The binder covers a patch near the C-terminus of a YunC family protein from Desulfonatronospira sp., where two short helices and the loop between them present a mix of polar groups and hydrophobic side chains. Every structure here is a prediction, and every verdict on binding is inferred from those structures, with nothing measured.

Target: MEECGQVIIDGKTYRYVDFPTPRTKLLVIRGGKGILGCGYFNMSVAEKIDEALAIVRGVQSVEDMLEAEVRKVSPAARELGVTPGMTGRQAMQLMA

Starting nanobody: EVQLVESGGGLVQAGGSLRLSCVASGIGANLDKTAWYRQPPGNERDWVATIVGDIIIYADSVKGRFTVSRDNAKNTLYLQMNSLEPEDTATYYCWDFKRKIWGQGTLVTVSS

Structure prediction before any mutation:
Amino acid sequence: MEECGQVIIDGKTYRYVDFPTPRTKLLVIRGGKGILGCGYFNMSVAEKIDEALAIVRGVQSVEDMLEAEVRKVSPAARELGVTPGMTGRQAMQLMA
Amino acid sequence: EVQLVESGGGLVQAGGSLRLSCVASGIGANLDKTAWYRQPPGNERDWVATIVGDIIIYADSVKGRFTVSRDNAKNTLYLQMNSLEPEDTATYYCWDFKRKIWGQGTLVTVSS
Repeated sequence: MEECGQVIIDGKTYRYVDFPTPRTKLLVIRGGKGILGCGYFNMSVAEKIDEALAIVRGVQSVEDMLEAEVRKVSPAARELGVTPGMTGRQAMQLMA
Repeated sequence: EVQLVESGGGLVQAGGSLRLSCVASGIGANLDKTAWYRQPPGNERDWVATIVGDIIIYADSVKGRFTVSRDNAKNTLYLQMNSLEPEDTATYYCWDFKRKIWGQGTLVTVSS
């Protein structure tokens, strides 16, 4: 079961989950301070638990997530400097 | 209470350069997690660049033309704007991510 793995971003290693669903994938990369998630992630939940979450959409792989544009950013991720319009790779730098 | 004050705005011809400053003042003020935004006339504020520690990130629209720097001794963030175009006309703001405060803005007008 290779639904979990590691990816190197700017010389640092991060854990990720790539879990297929019947229609798409559940994708997330874990940083030290927050997470980069696919469109399944709920921003209202992240806000309630003070989670640093950045959401990218239209992604089918971890590589897609790193190149995709961040669309939504939780308040905690905003405090780290994460901003809509960044790439997922750039967001991961700030959430490292 | 922390305050951010932008300066250096003005009228400049297309192709020209301008340097903006953002000075942070007040107890506990710093520029460790800050950004530049701009608001073109009649539009919403657009992200320009972010600096967090040593990490500097630029919006695609300004990469290669704008440079952010910070002088910690003066508690000042700079935005060096080169190769200015009319589309860069906006009020420029600095933003403190942690304290969630804006400066008052400084107007940049780029003429043809």

Numbering runs sequentially along each chain, without an antibody scheme. At the start, the binder's framework W47 rests on the target's loop at T83, G85 and M86. In CDR2, T50 meets target M86, V52 meets L94, I55 meets Q93 and L94, and I57 spans M86, Q90 and L94. In CDR3, F97 covers target G81, and K100 forms a salt bridge with target E79. All mutations are in the binder, and each mutant is compared with the template, the best design so far.

Should V52->F with F97->T be considered a predicted gain-of-binding mutant?

Result: No, it loses heavily, and no reliable complex emerges. A bulky ring replaces the valine beside target L94, while a small threonine replaces the ring over target G81. Crowding at one site or lost cover at the other could be responsible.

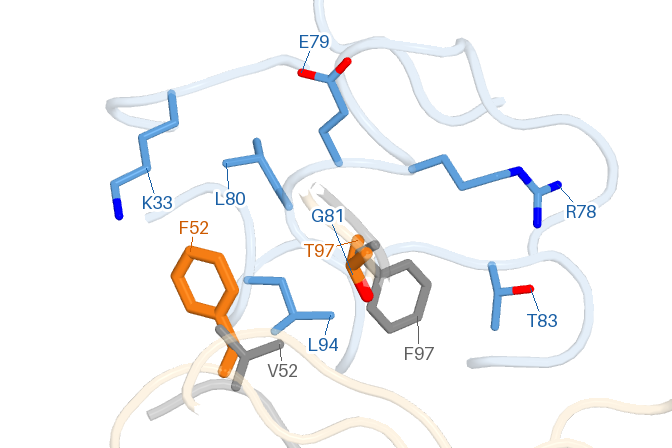
V52->F and F97->T near target G81 and L94, with old side chains gray, new ones orange and target residues blue. Dashes in these pictures mark polar contacts in a single prediction; the text goes by what most predictions agree on, which may be fewer bonds.

Would T50->I leave the binder's predicted hold on the target any different?

Result: Yes, weaker. In CDR2, T50 lies against target M86, whereas isoleucine touches G81 instead. Although binder W47 gains a hydrogen bond to the backbone of target P84, the larger, hydroxyl-free side chain seems to fit less well.

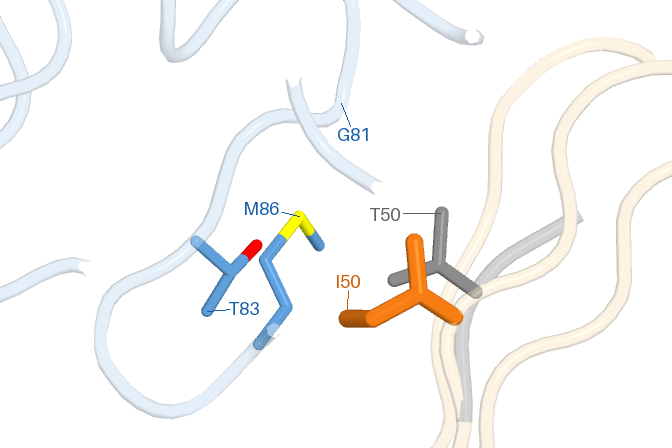
T50->I with target G81, T83 and M86.

Does T50->D with I57->F hurt or help modelled binding?

Result: It hurts badly, leaving the binder's placement uncertain. Both original residues touch target M86. Aspartate would bring a charge to that hydrophobic side chain, and phenylalanine may not fit where I57 also meets target Q90 and L94.

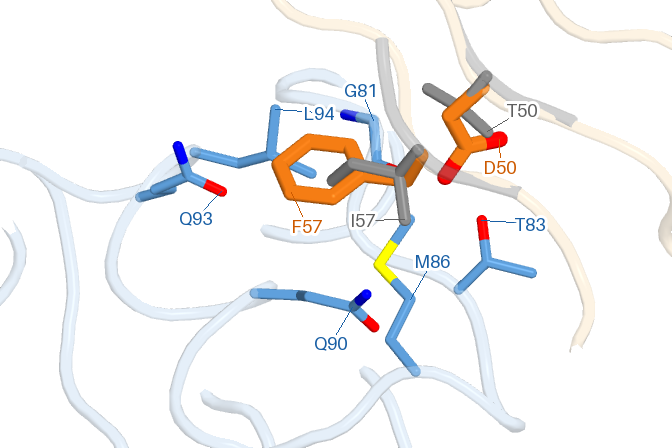
T50->D and I57->F overlaid on the template's pose, near target M86, Q90 and L94.

What effect does T50->F have on predicted affinity?

Result: Affinity falls sharply, with no dependable docking. Phenylalanine can suit a methionine neighbor, but the space threonine occupies beside target M86 is probably too tight for a ring.

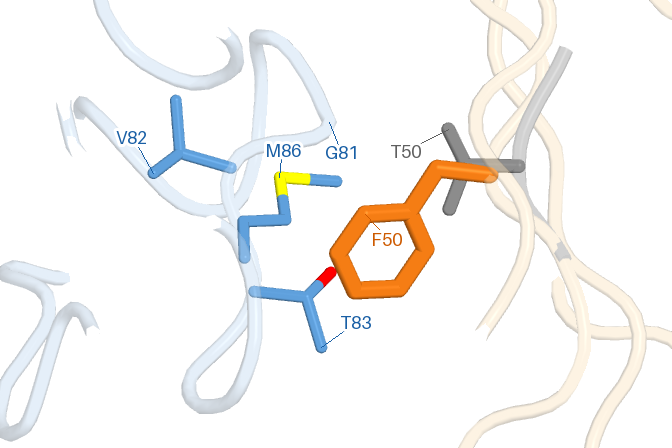
T50->F overlaid on the template's pose, near target G81, T83 and M86.

Is K33->R expected to be a gain-of-binding mutant?

Result: Yes, it gains, and becomes the template. The binder's K33, in CDR1, only grazes target E79 and L80. Arginine keeps the positive charge and sits near the target's own K33, a like charge, so its contacts do not explain the improvement.

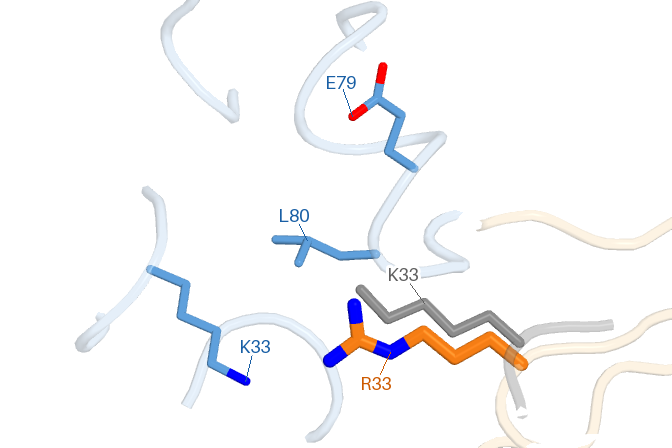
Binder K33->R with target K33, E79 and L80.

Would T50->V, I57->S and K100->R together change how strongly the binder is predicted to bind?

Result: Yes, it binds far more weakly, without a settled position. Serine gives up much of the hydrophobic surface that I57 offers target M86 and L94. That is a plausible cause, but position 50 also loses its hydroxyl, and the salt bridge to target E79 must cope with a differently shaped partner.

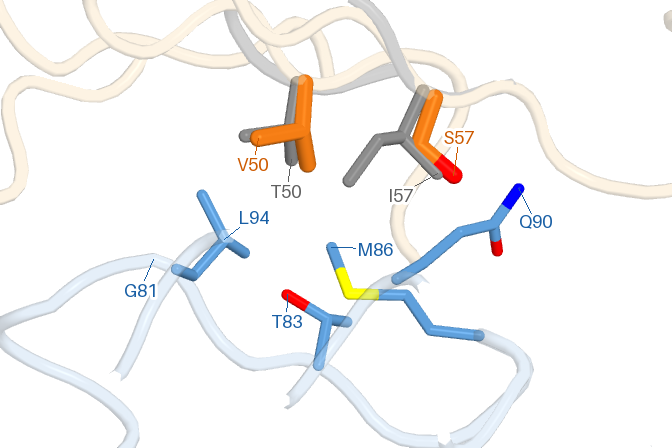
I57->S and T50->V overlaid on the template's pose, near target M86, Q90 and L94.

Does I55->K hurt or help in the prediction?

Result: It hurts greatly, and the complex becomes uncertain. I55 in CDR2 leans on Q93 and L94 of the target's last helix. A flexible, charged lysine is presumably a poor substitute beside that leucine.

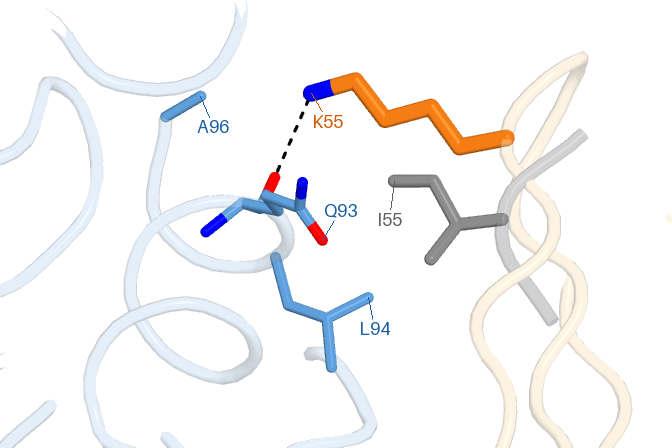
I55->K with target Q93, L94 and A96.

How does computed affinity respond to F97->W with K100->R?

Result: It drops steeply, and no trustworthy pose remains. In this template, F97 lies across target E79 and G81, and K100 pairs with E79. Both replacements keep the chemical class but add bulk, which may overcrowd CDR3 at the end of this target helix.

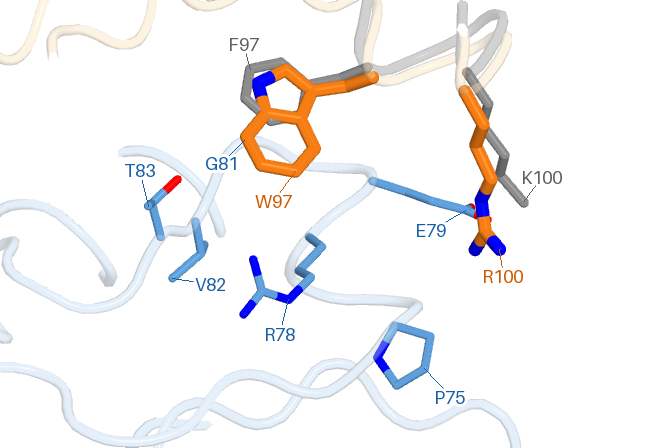
F97->W and K100->R with target R78, E79 and G81.

Should R33->I, V52->I and I57->T together count as a predicted gain of binding?

Result: No, the loss is large, and the binder finds no clear placement. The mutant gives up the CDR1 arginine, enlarges one partner of target L94, and makes another smaller and more polar. Their separate effects cannot be told apart.

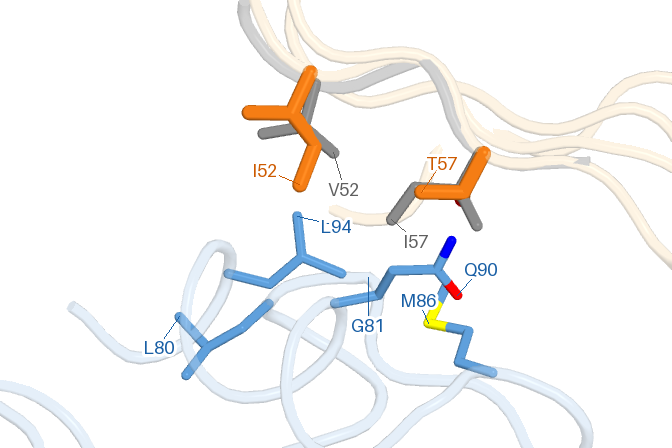
I57->T and V52->I overlaid on the template's pose, near target M86, Q90 and L94.

Would I55->M with K100->H be expected to bind any differently from the template?

Result: Yes, much more weakly. Methionine keeps target L94 but lets go of Q93, and binder I57 slips off target M86. Histidine, shorter than lysine and mostly uncharged, loses the salt bridge to target E79 and finds no lasting partner. New hydrogen bonds from binder Y37 to target T83 and from the binder's Y58 backbone to target Q90 apparently cannot compensate.

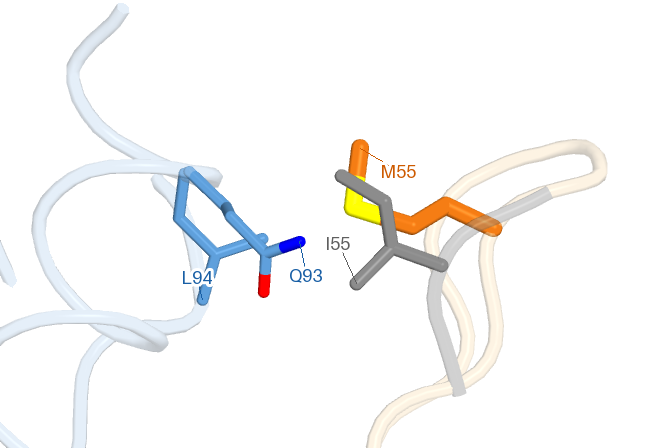
I55->M with target Q93 and L94.

Does combining T50->V, I57->V and F97->L hurt or help predicted binding?

Result: It hurts. V50 reaches target G81, M86 and L94, but V57 trades M86 for Q93, and L97 keeps G81 while losing E79. Binder I55 leaves the target's helix, even as binder W47, Y58 and D60 pick up target Q90. The interface seems to shift into a poorer arrangement despite these new contacts.

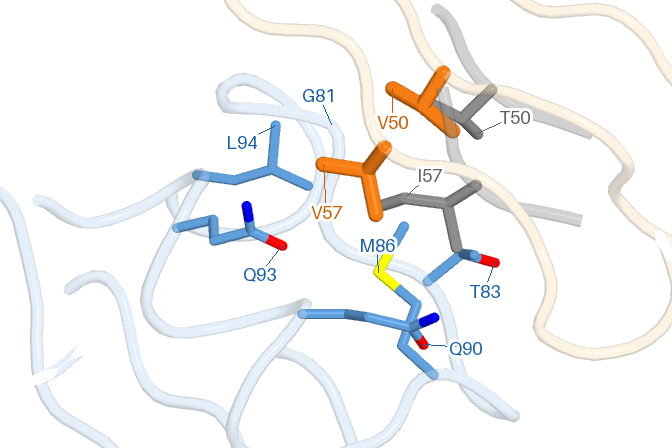
I57->V and T50->V with target G81, M86, Q90, Q93 and L94.

What do I57->L and F97->N together do to predicted affinity?

Result: Affinity increases, and this is the new template. Leucine retains isoleucine's contacts with target M86, Q90 and L94. Asparagine replaces the ring's packing with hydrogen bonds to the backbone of target R78 and E79, a natural role for an amide at a helix end. Binder Y37 now hydrogen-bonds to target T83, and binder W47 and Y58 engage Q90, while I55 loses Q93 and K100 keeps its salt bridge with less packing. Neither mutation can be credited alone.

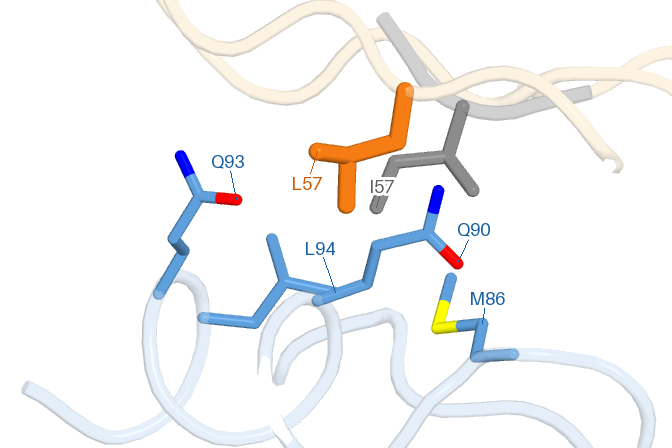
I57->L with target M86, Q90, Q93 and L94.

Is T50->D with V52->T a gain-of-binding mutant in the model?

Result: No, it loses a great deal, with no credible docking. A charge arrives next to target M86 and a hydroxyl next to target L94. Both may be costly to strip of water without finding partners.

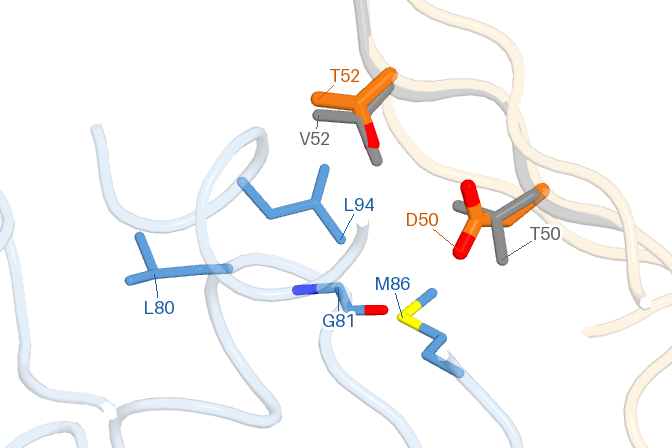
T50->D and V52->T overlaid on the template's pose, near target M86 and L94.

Would V52->P make any difference to predicted binding?

Result: Yes, binding is far weaker and the pose unresolved. Proline is hydrophobic like valine, but it restricts the backbone and removes an amide hydrogen. It may distort the stretch of CDR2 that faces target L94.

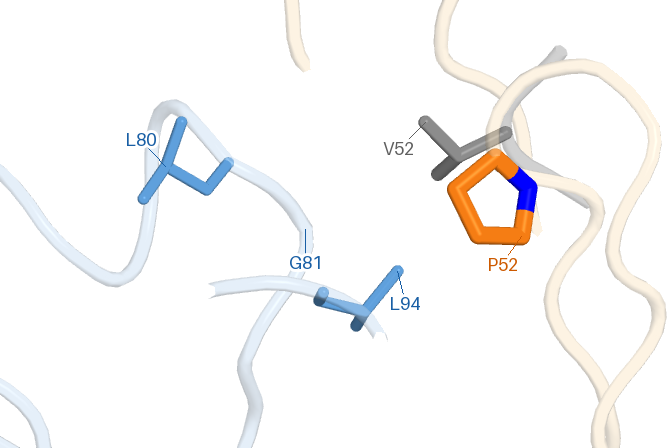
V52->P overlaid on the template's pose, near target L80, G81 and L94.

Does R33->I with I55->H hurt or help computed binding?

Result: It hurts severely, and no convincing complex forms. In this template, R33 hydrogen-bonds to the backbone of target E79, which an isoleucine side chain cannot do. Histidine also puts a polar ring where I55 meets target L94, so either change could matter.

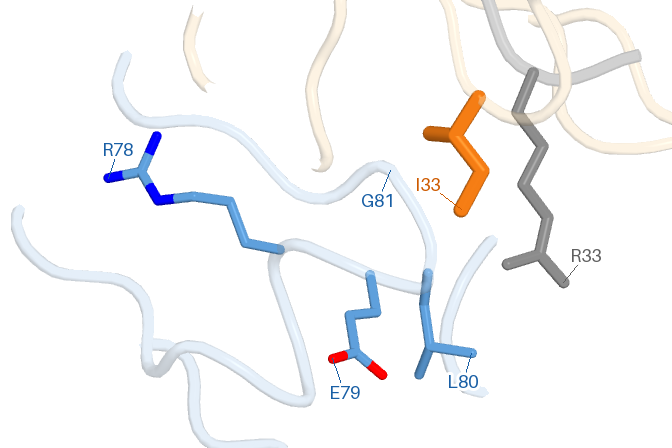
R33->I with target R78, E79, L80 and G81.

How does predicted affinity change with R33->Y, V52->N and N97->Y together?

Result: It increases, and the mutant takes over as template. N52 stays against target L94 and adds a hydrogen bond to the backbone of target L80. Y97 exchanges asparagine's hydrogen bonds for broad packing across target E79, L80 and G81. Y33 makes no persistent contact, but binder K98 now bonds to the E79 backbone as R33 did, and binder I55 leaves target L94. The gain belongs to the combination.

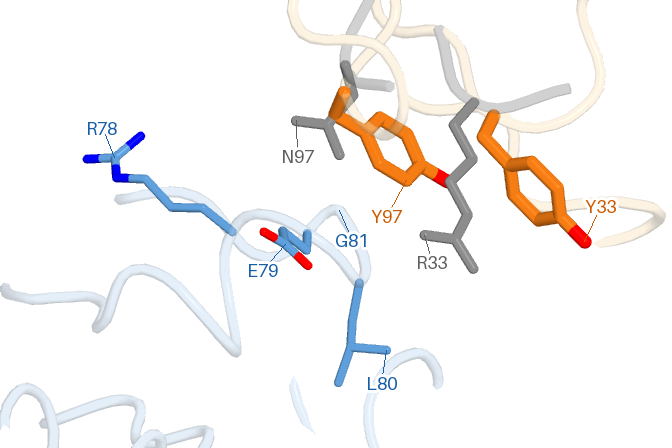
N97->Y and R33->Y with target R78, E79, L80 and G81.

Should Y97->T be considered a predicted gain-of-binding mutant?

Result: No, it loses by a wide margin. Threonine merely brushes target R78, E79 and G81, and binder K98 loses its bond to the E79 backbone. This single change suggests that position 97 needs real engagement here, and threonine supplies neither tyrosine's packing nor asparagine's hydrogen bonds.

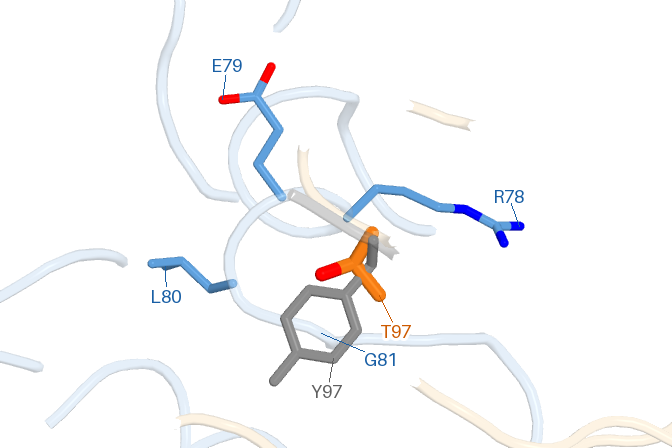
Y97->T with target R78, E79, L80 and G81.

Would T50->S with L57->M alter the expected strength of binding?

Result: Yes, it is far weaker, with no well-defined pose. T50 now only skims target G81 and M86, while L57 rests on target Q90 and L94. Losing a methyl group and swapping leucine for flexible methionine look mild, and the contacts do not explain so large a fall.

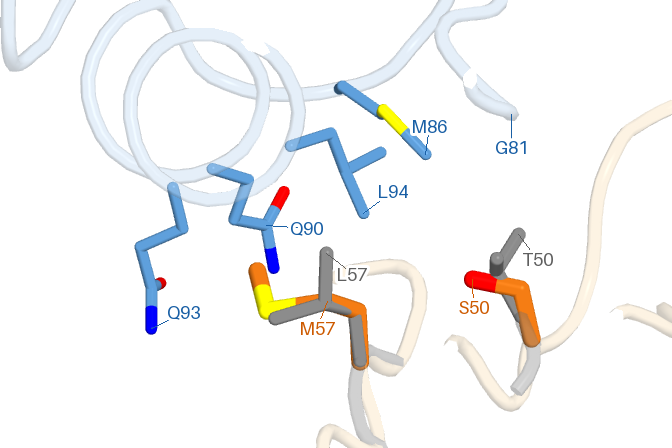
L57->M and T50->S overlaid on the template's pose, near target G81, M86, Q90 and L94.

The best design overall carries K33->Y, V52->N, I57->L and F97->Y. It is predicted to bind far better than the starting nanobody, with a confidently modelled interface.

Final nanobody: EVQLVESGGGLVQAGGSLRLSCVASGIGANLDYTAWYRQPPGNERDWVATINGDIILYADSVKGRFTVSRDNAKNTLYLQMNSLEPEDTATYYCWDYKRKIWGQGTLVTVSS

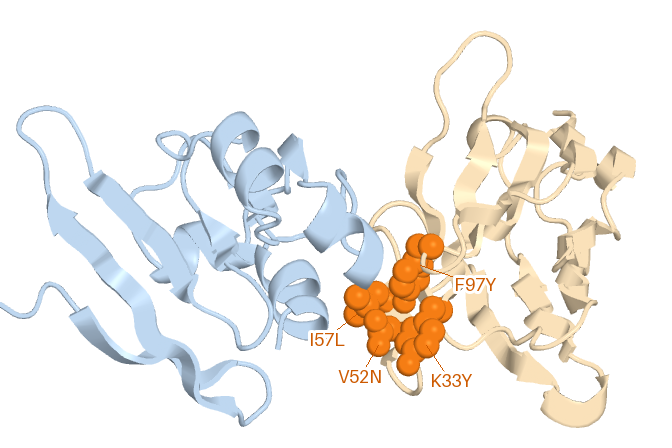
The whole final complex, target pale blue and binder pale orange, with side chains that differ from the start as orange spheres.

What does this target want from a binder? At the helix end around target E79, L80 and G81, the predictions favor a tyrosine at binder position 97, an asparagine at 52 that bonds to the backbone while touching target L94, and lysines at 98 and 100 for the backbone and charge of E79. On the target's loop, they favor the framework aromatics, with binder Y37 bonding to T83 and W47 covering T83, G85 and M86. On the last helix, they favor a branched hydrophobic residue at 57, here leucine, against target Q90 and L94, supported by the binder's Y58 backbone. Position 33 need not touch the target steadily.

The predictions also favor keeping the binder's T50 and I55, modest as their final contacts are. The clearest things to avoid, each tested singly, are a larger hydrophobic residue at 50, proline at 52, lysine at 55 and threonine at 97. Aspartate at 50, small polar residues at 57 and replacements for K100 also fare poorly, though they appear only alongside other mutations.